Designing a helical minibinder against a protein kinase domain

The target is a protein kinase domain-containing protein from Bilateria: MEFKQETFEDDYEAGDQIGSGQFAVVRKCRHRESGVEYAAKFIRKRRTKASRRGVPPEGIQREVAVLMHLNHSNIVKLHDVYENKTDVIVVLELVSGGELFLYLAEREKVSEAEAVVFLRQILEGVCEMHEKNIAHLDLKPENLMLLDSNSTRLKIIDFGLSRKFVSGEEVKEMMGTPEFVESEPLFMIASIILGYSQRKLNKWRLADIPTSASRISSLSLLIDAGRRH

The starting design is an 88-residue minibinder: GYEEQIRELREDIDELSRIVDRKSRSGELSREEASFFRAELRFFEKLYSGAENQYRRYRRSGSELDRKRLEAYIKILSRRQREMFRDL

In silico complex, binder last:
């Protein structure tokens, strides 16, 4: 895949830093021609194979490739990719409403209807990934973001650890399917959201959640069962 | 501050574990009930680890975002622990 070699600053006006990681900085930016705002993730490239500073080129290529394969309303969209001597600059859909985790913590309680809306969206985004044999591998509350401050629309972000599983070529340390490896993080996310629901869940239903291999379907059934009384 | 709150979260997990074990031995909890509460306690361990990690991040950064994340972990775990104390 080919990254743009043009100068990012010719096409975009970079703004405030809105996030950071060990080898990445995220800035808000504005496309100069259209005026549309995006998030620009500046990923530092590793200069030599032995260096500990920066991300290896294969890791950057993998993140971009995964995002290019995914097209879903609950997954952050890739818009553009630039490369210069030191960085790869990934231009992403701007998601500005904050972390779902923080939204829940501030409200302390949400309606059952709102909880179902969040869970359904998470499951739909995760299903898109898993149908394409992609695992996120870093699913956690911090990576679930609200589109804007007045919206219940959410986006899954940060595919830096994601992997596409290849049938018949599984690595020894990566056994099974994306559904299997991501069942426990999804259970944790669902448990947090359901704990904020107005509806009291029967405490024994959490103990009845099936094995990891079927948890996505079982979360939907659990929500439906809670609705019936 | 936060270090004290995190210590209290740890102490509460340990106390809840002791209560579950005691009530399981006495028969106040069925095998299925005890299994449910022990699964909840494994979840609390993960939230506690999240709070610890976020506290270390906040100490290094001093940022408002890291503070909010830390408070979110503390608040969620504290709420879930209060609910379990009530249920036991």
């Amino acid at each position: 895949m080919e990254f743009k070699q043009e100068t990012f600053e010719d096409d975009y006006e970079a703004g405030d830093q809105i996030g950071s990681g060990q080898f990445a900085v995220v800035r808000k930016c504005r496309h100069r021609e259209s005026g549309v705002e995006y998030a620009a993730k500046f990923i530092r490239k590793r200069r030599t194979k032995a260096s500990r500073r920066g991300v290896p080129p294969e890791g950057i290529q993998r993140e971009v490739a995964v995002l290019m394969h995914l097209n879903h309303s609950n997954i952050v969209k890739l818009h553009d990719v630039y490369e210069n001597k030191t960085d790869v600059i990934v231009v992403l859909e701007l998601v500005s409403g904050g972390e779902l985790f923080l939204y829940l913590a501030e409200r302390e309680k949400v309606s059952e209807a709102e909880a179902v809306v969040f869970l359904r969206q998470i499951l739909e985004g995760v299903c898109e990934m898993h149908e394409k044999n992609i695992a996120h591998l870093d699913l956690k509350p911090e990576n679930l973001m609200l589109l804007d401050s007045n919206s219940t629309r959410l986006k899954i972000i940060d595919f830096g650890l994601s992997r596409k599983f290849v049938s018949g070529e599984e690595v020894k340390e990566m056994m099974g399917t994306p559904e299997f490896v991501e069942s426990e993080p999804l259970f944790m996310i669902a448990s947090i959201i359901l704990g904020y629901s107005q509806r009291k869940l029967n405490k024994w239903r959490l103990a009845d959640i099936p094995t990891s291999a079927s948890r996505i379907s079982s979360l939907s059934l659990l929500i439906d069962a809670g609705r019936r009384h | 501050g936060y270090e004290e709150q995190i210590r209290e979260l740890r102490e509460d997990i340990d106390e809840l574990s002791r209560i579950v074990d005691r009530k399981s031995r006495s028969g106040e909890l069925s095998r299925e009930e005890a299994s449910f509460f022990r699964a909840e306690l494994r979840f609390f361990e993960k939230l506690y680890s999240g709070a610890e990690n976020q506290y270390r991040r906040y100490r290094r950064s001093g940022s408002e975002l890291d503070r909010k994340r830390l408070e979110a972990y503390i608040k969620i775990l504290s709420r879930r622990q209060r609910e379990m104390f009530r249920d036991l």

The binder meets the site with its second and third helices. The target offers hydrophobic side chains (Phe101, Leu102, Met188, Ile192, Tyr196) along with several acidic ones (Glu99, Glu108, Glu142, Glu184). All structures and binding outcomes here come from prediction rather than measurement. Each step modifies the working design, meaning the best one so far.

Step 1. With Phe43Met, Leu65Ile, Arg69Ile and Asp87Glu on the binder, predicted affinity falls far below that of the start. The variant cannot be placed reliably, so only the old contacts offer clues. Phe43 in helix 2 rests on target Met188, and Arg69 in helix 3 forms a salt bridge with target Glu99, which isoleucine cannot make. These are likelier costs than changing Leu65, which only grazes the target, or Asp87, which has no stable contact.

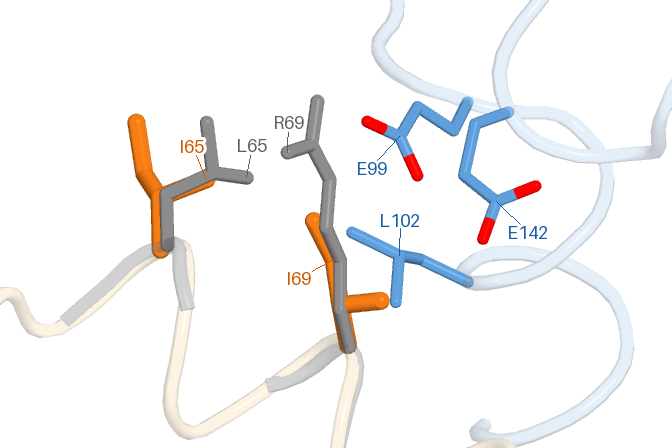
Arg69Ile and Leu65Ile are overlaid on the earlier pose near target Glu99, Leu102 and Glu142, with old side chains gray, new ones orange and target residues blue. Only one of the repeated predictions is pictured each time, with dashes for its possible hydrogen bonds; the text goes by what most predictions agree on, which may be fewer bonds.

Step 2. If Glu33Gln, Phe36Lys, Phe43Met and Arg79Tyr are tested together, they should come out behind the working design. Again no dependable pose emerges. In the starting design, Phe36 lies against target Ala207, while Arg79 hydrogen-bonds to the backbone of target Glu108 and leans on target Tyr196. Glu33 has no regular partner. Phe43Met is common to both setbacks, which makes it a suspect, though it is never tested alone.

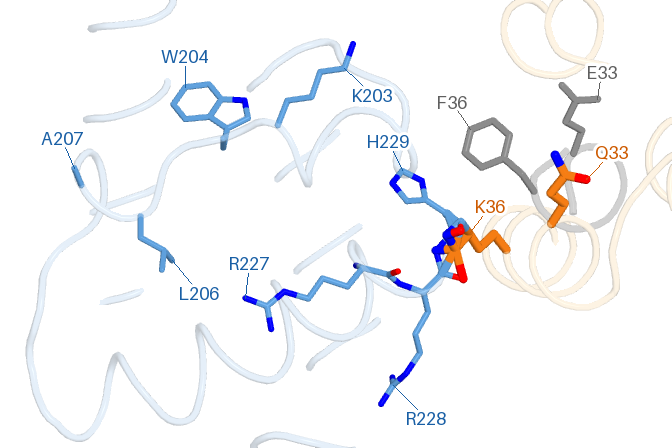
Phe36Lys and Glu33Gln are shown with target residues including Lys203, Trp204 and Ala207.

Step 3. The model says Phe37Tyr, Ala39Ile, Tyr73Trp and Arg80Phe strengthen the interface, and all four carry forward. Positions 37 and 39 make no lasting contact before or after, which points toward helix 3. There, Trp73 sits on target Pro141, whereas tyrosine contacts target Phe101 and Glu142. Phe80 trades arginine's hydrogen bond to the backbone of target Ser191 for packing against target Gly195. Large rings plausibly suit these surfaces, though a new salt bridge from binder Arg57 to target Glu142 may also help.

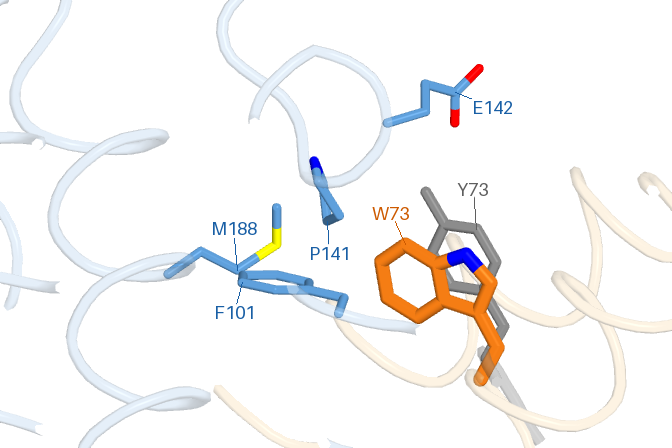
Tyr73Trp is shown with target Phe101, Pro141, Glu142 and Met188.

Step 4. For binding, Glu40Ile, Arg42Ala and Gln54Met are predicted to be very harmful. The variant has no trustworthy placement. Of these helix 2 residues, only Glu40 has a firm contact beforehand, with target Leu201. Isoleucine ought to suit a leucine neighbour, so the contacts do not explain the loss.

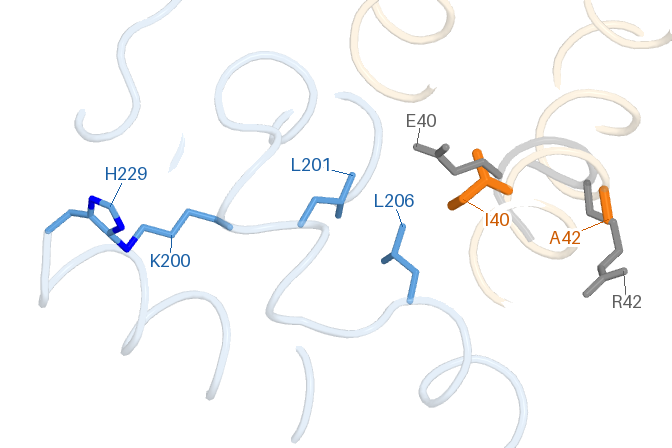
Glu40Ile and Arg42Ala are shown with target Lys200, Leu201, Leu206 and His229.

Step 5. Put simply, Phe36Asp should make the binder stick more tightly, and it joins the working design. This helix 2 position moves from target Asn202 to target Arg199. An acid near arginine may be electrostatically favorable, consistent with lysine's showing in step 2, although no salt bridge is modelled. The whole pose also shifts: binder Glu40, Phe43 and Lys68 pick up target Ser197, Gln198 and Leu102, respectively, while binder Arg57 and Lys75 lose salt bridges. The gain belongs to this one substitution, but it may act through that repositioning.

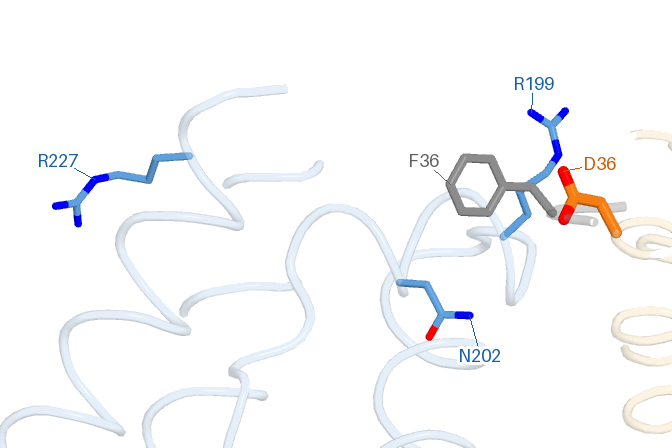
Phe36Asp is shown with target Arg199, Asn202 and Arg227.

Step 6. With Asp12Asn, Lys68Gln and Glu83Gln, predicted affinity rises, and all three are kept. Position 12 in helix 1 stays off the interface, Gln68 rests on target Leu102 just as lysine does, and position 83 loses a faint touch with target Gly195. These contacts offer no clear reason for the improvement.

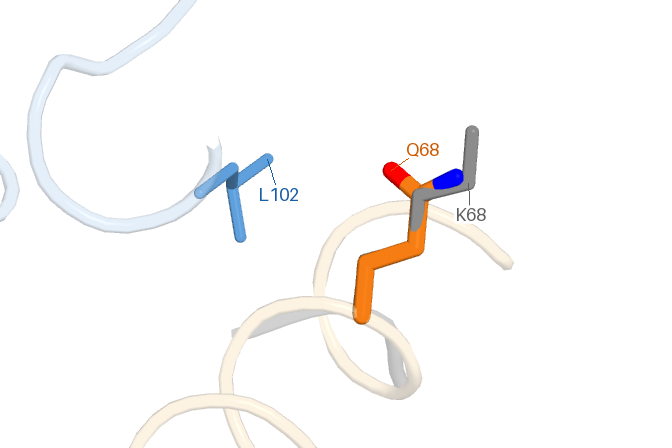
Lys68Gln is shown beside target Leu102.

Step 7. A variant carrying Ser49Ala, Gly50His and Gln83Lys should come out ahead, and it becomes the working design. Only His50 reaches the target, laying a ring against target Met188 where glycine has no side chain to offer. Binder Leu47 switches from target Ile192 to Met188, Trp73 gains packing on target Pro141 and Ile192, and Ile76 leaves target Phe101. Better coverage of the methionine is a reasonable explanation, but replacing serine and glycine may also steady helix 2.

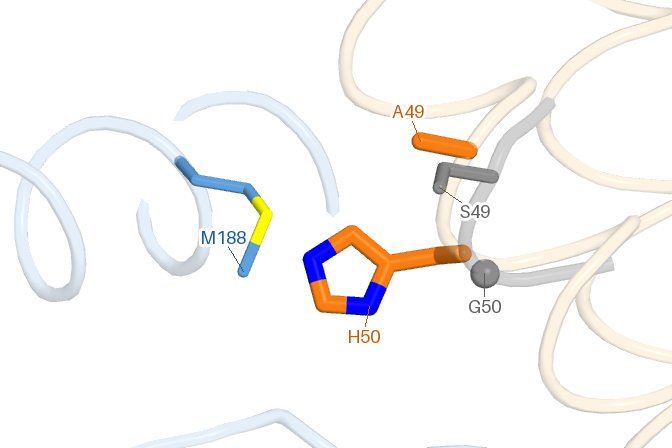
Gly50His and Ser49Ala are shown with target Met188.

Step 8. The model says Glu40Arg, Phe43Leu and Lys46Phe greatly weaken the interface. Glu40 contacts target Ser197 and hydrogen-bonds to the backbone of target Gln198, whereas arginine lies on target Leu201 in a shifted pose. Leu43 keeps target Met188 and Ser191 but misses Gln198. Phe46 gives up a salt bridge with target Glu184 to pack on Met188, which binder His50 no longer covers. The new hydrophobic contacts apparently cannot repay what is lost.

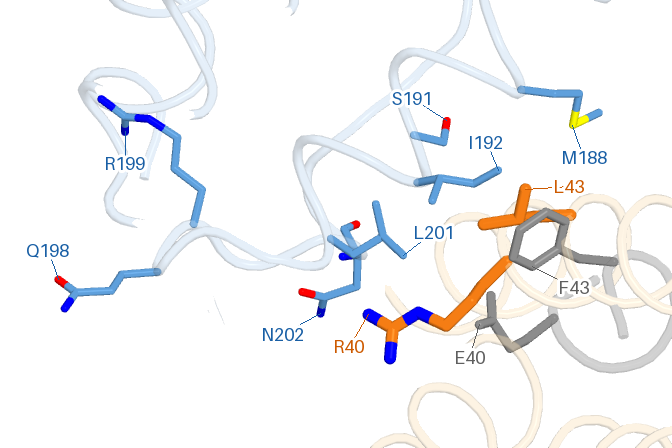
Phe43Leu and Glu40Arg are shown with target residues including Met188, Ser191, Gln198 and Leu201.

Step 9. Tyr37Asp, Glu40Phe, Ile76Val and Arg79Lys are expected to harm binding severely. Arg79 hydrogen-bonds to the target backbone at Leu104, Ala105 and Arg107. Lysine still pairs with target Glu108 but lacks that network, perhaps because it has no branched guanidinium group. The pose shifts, and Phe40 leaves target Ser197 and Gln198 for Leu201. Asp37 gains a salt bridge to target Lys203, and Val76 adds target Phe101 and Tyr196, so new contacts alone are a poor guide to the outcome.

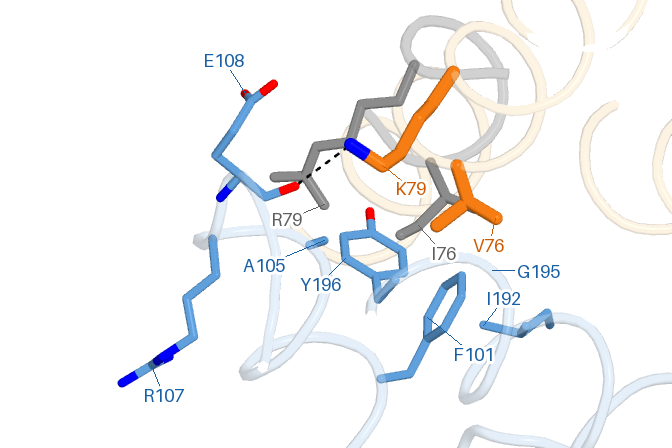
Arg79Lys and Ile76Val are shown with target residues including Phe101, Ala105, Glu108 and Tyr196.

Step 10. In short, Glu40Gln, Ala72Lys and Trp73Val should make the binder stick far less tightly. No reliable complex is found. In the working design, Trp73 spans target Phe101, Pro141, Glu142, Met188 and Ile192 and hydrogen-bonds to Glu142. Valine has neither that reach nor a side-chain donor. Ala72 sits against target Phe101, where a long, charged lysine may also fit poorly.

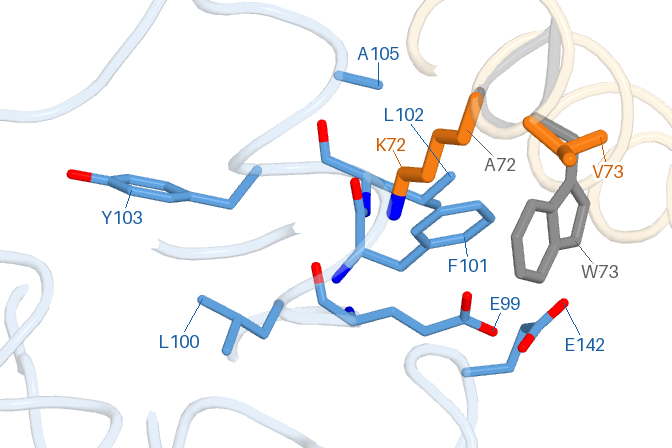
Trp73Val and Ala72Lys are overlaid on the earlier pose near target Phe101, Leu102, Ala105 and Glu142.

Step 11. With Ile39Val, Arg69Lys and Phe80Met, predicted affinity drops sharply. Lys69 preserves the salt bridge to target Glu99 but loses target Glu142. Ile39 now packs against target Gln198 and His229, whereas valine only brushes Gln198. Phe80 covers target Ser191, Ile192, Gly195 and Tyr196, and methionine retains just Ile192. Binder Arg79 and Arg82 also lose their salt bridges to target Glu108. Each substitution looks conservative, but the losses seem to add up.

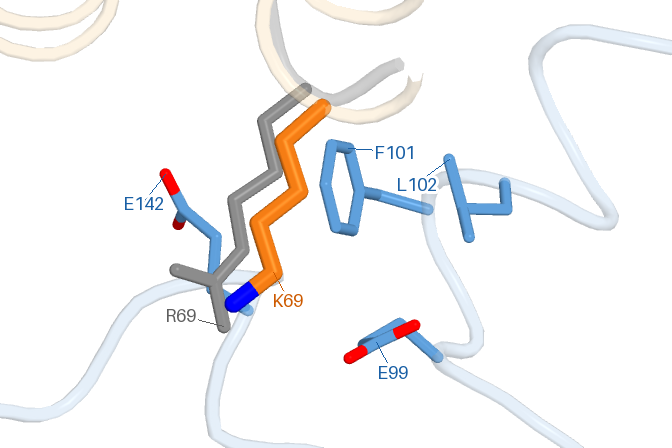
Arg69Lys is shown with target Glu99, Phe101, Leu102 and Glu142.

Step 12. If Leu47Gln, Gln54Phe, Phe80Leu and Arg82Gln are tested, they should finish far behind the working design. Polar Gln47 scarcely reaches target Met188, where leucine packs. Leu80 holds only target Gly195, and neutral Gln82 loses the pairing with target Glu108. Phe54 makes fuller contact with target Glu142 than glutamine does, but binder Trp73 loses its hydrogen bond to that residue. Any of these changes could contribute.

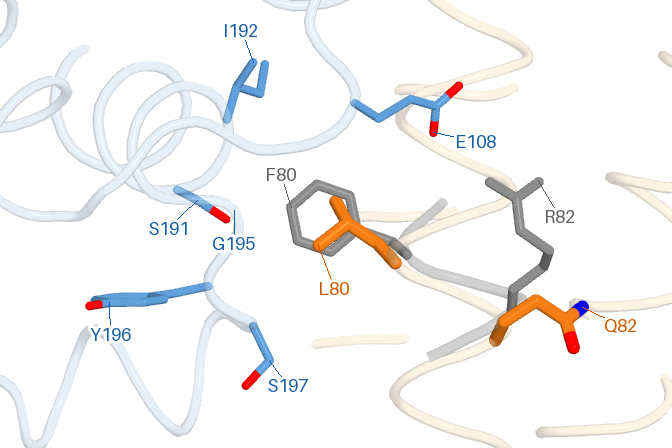
Phe80Leu and Arg82Gln are shown with target residues including Glu108, Ile192, Gly195 and Tyr196.

Step 13. According to the model, Glu40Gln, Lys46Arg, Gln54Met and Lys75Glu weaken the interface by a wide margin. Arg46 keeps the salt bridge to target Glu184, and position 54 remains marginal, so the other two look more suspect. Gln40 loses the hold on target Ser197 and Gln198 despite matching glutamate in size. Glu75 replaces a lysine paired with target Glu106, probably turning attraction into repulsion.

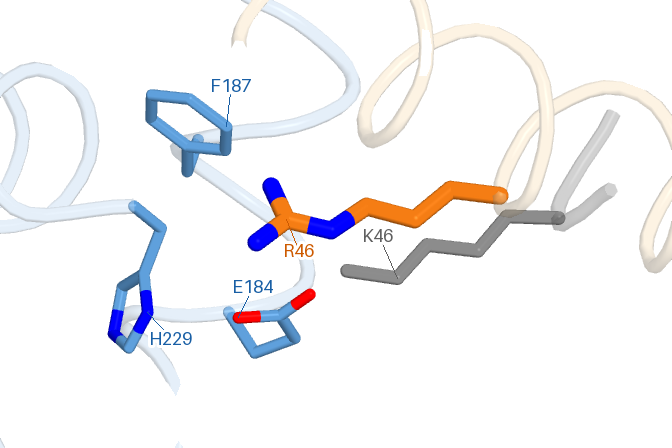
Lys46Arg is shown with target Glu184, Phe187 and His229.

Step 14. For predicted binding, Ile39Gln, Glu40Thr and Trp73Tyr are harmful. Tyrosine retains target Phe101 and the hydrogen bond to target Glu142, but misses Pro141, Met188 and Ile192, suggesting that tryptophan's larger ring matters. Helix 2 loses contacts as well: Gln39 only skims the target, and Thr40 moves from target Ser197 and Gln198 to Leu201.

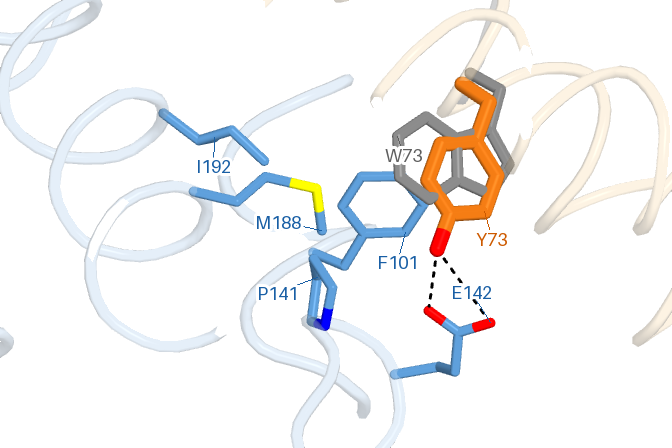
Trp73Tyr is shown with target Phe101, Pro141, Glu142, Met188 and Ile192.

Step 15. Put simply, Glu40Leu, Arg69Trp and Lys75Glu should make the binder stick much less tightly. With no credible pose, the new contacts are unknown. The substitutions remove the groups that bond to the backbone of target Gln198 and pair with target Glu99 and Glu106. Losing positive charge against this acidic surface is a plausible cost.

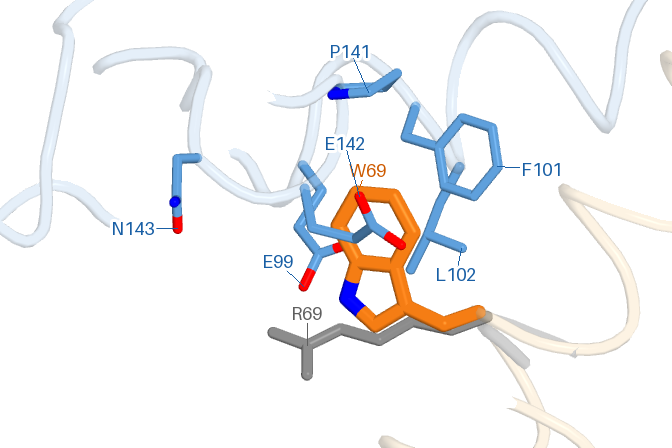
Arg69Trp is overlaid on the earlier pose near target Glu99, Phe101, Pro141 and Glu142.

The best design is the one from step 7, which also inherits the changes from steps 3, 5 and 6. It has a confidently modelled interface and is predicted to bind far better than the start.

Its sequence is: GYEEQIRELRENIDELSRIVDRKSRSGELSREEASDYRIELRFFEKLYAHAENQYRRYRRSGSELDRQRLEAWIKILSRFQRKMFRDL

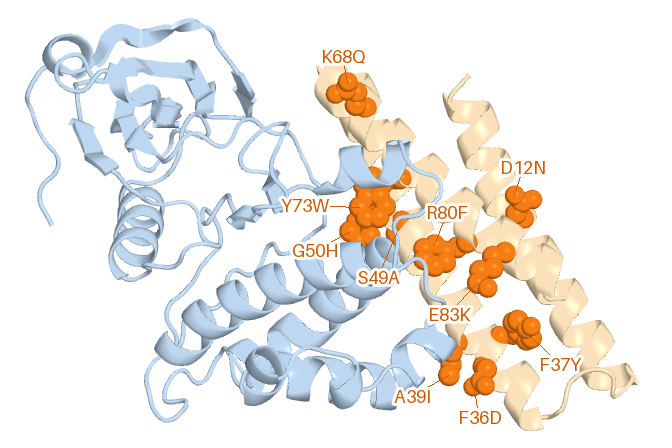
The final complex is shown with the target pale blue, the binder pale orange and side chains that differ from the start as orange spheres.

For this target, the predictions favor a hydrophobic centre with matched charges around it. On binder helix 3, that means broad aromatic rings at Trp73 and Phe80, supported by Ala72 and Ile76, covering target Phe101, Pro141, Ile192 and Tyr196. On helix 2, Phe43, Leu47 and His50 gather around target Met188, while Asp36, Ile39 and Glu40 hold the target stretch from Ser197 to Arg199. Positive binder side chains meet the target's acids: Lys46 with Glu184, Arg69 with Glu99, Lys75 with Glu106, and Arg79 and Arg82 with Glu108.

The predictions argue against shrinking the binder's aromatics at 43, 73 and 80, removing or reversing those positive charges, and treating lysine as equivalent to arginine at 69 or 79. Every variant that replaces Glu40 also fares worse. Only Phe36Asp is tested alone, so the other preferences are inferences from grouped substitutions and their modelled contacts.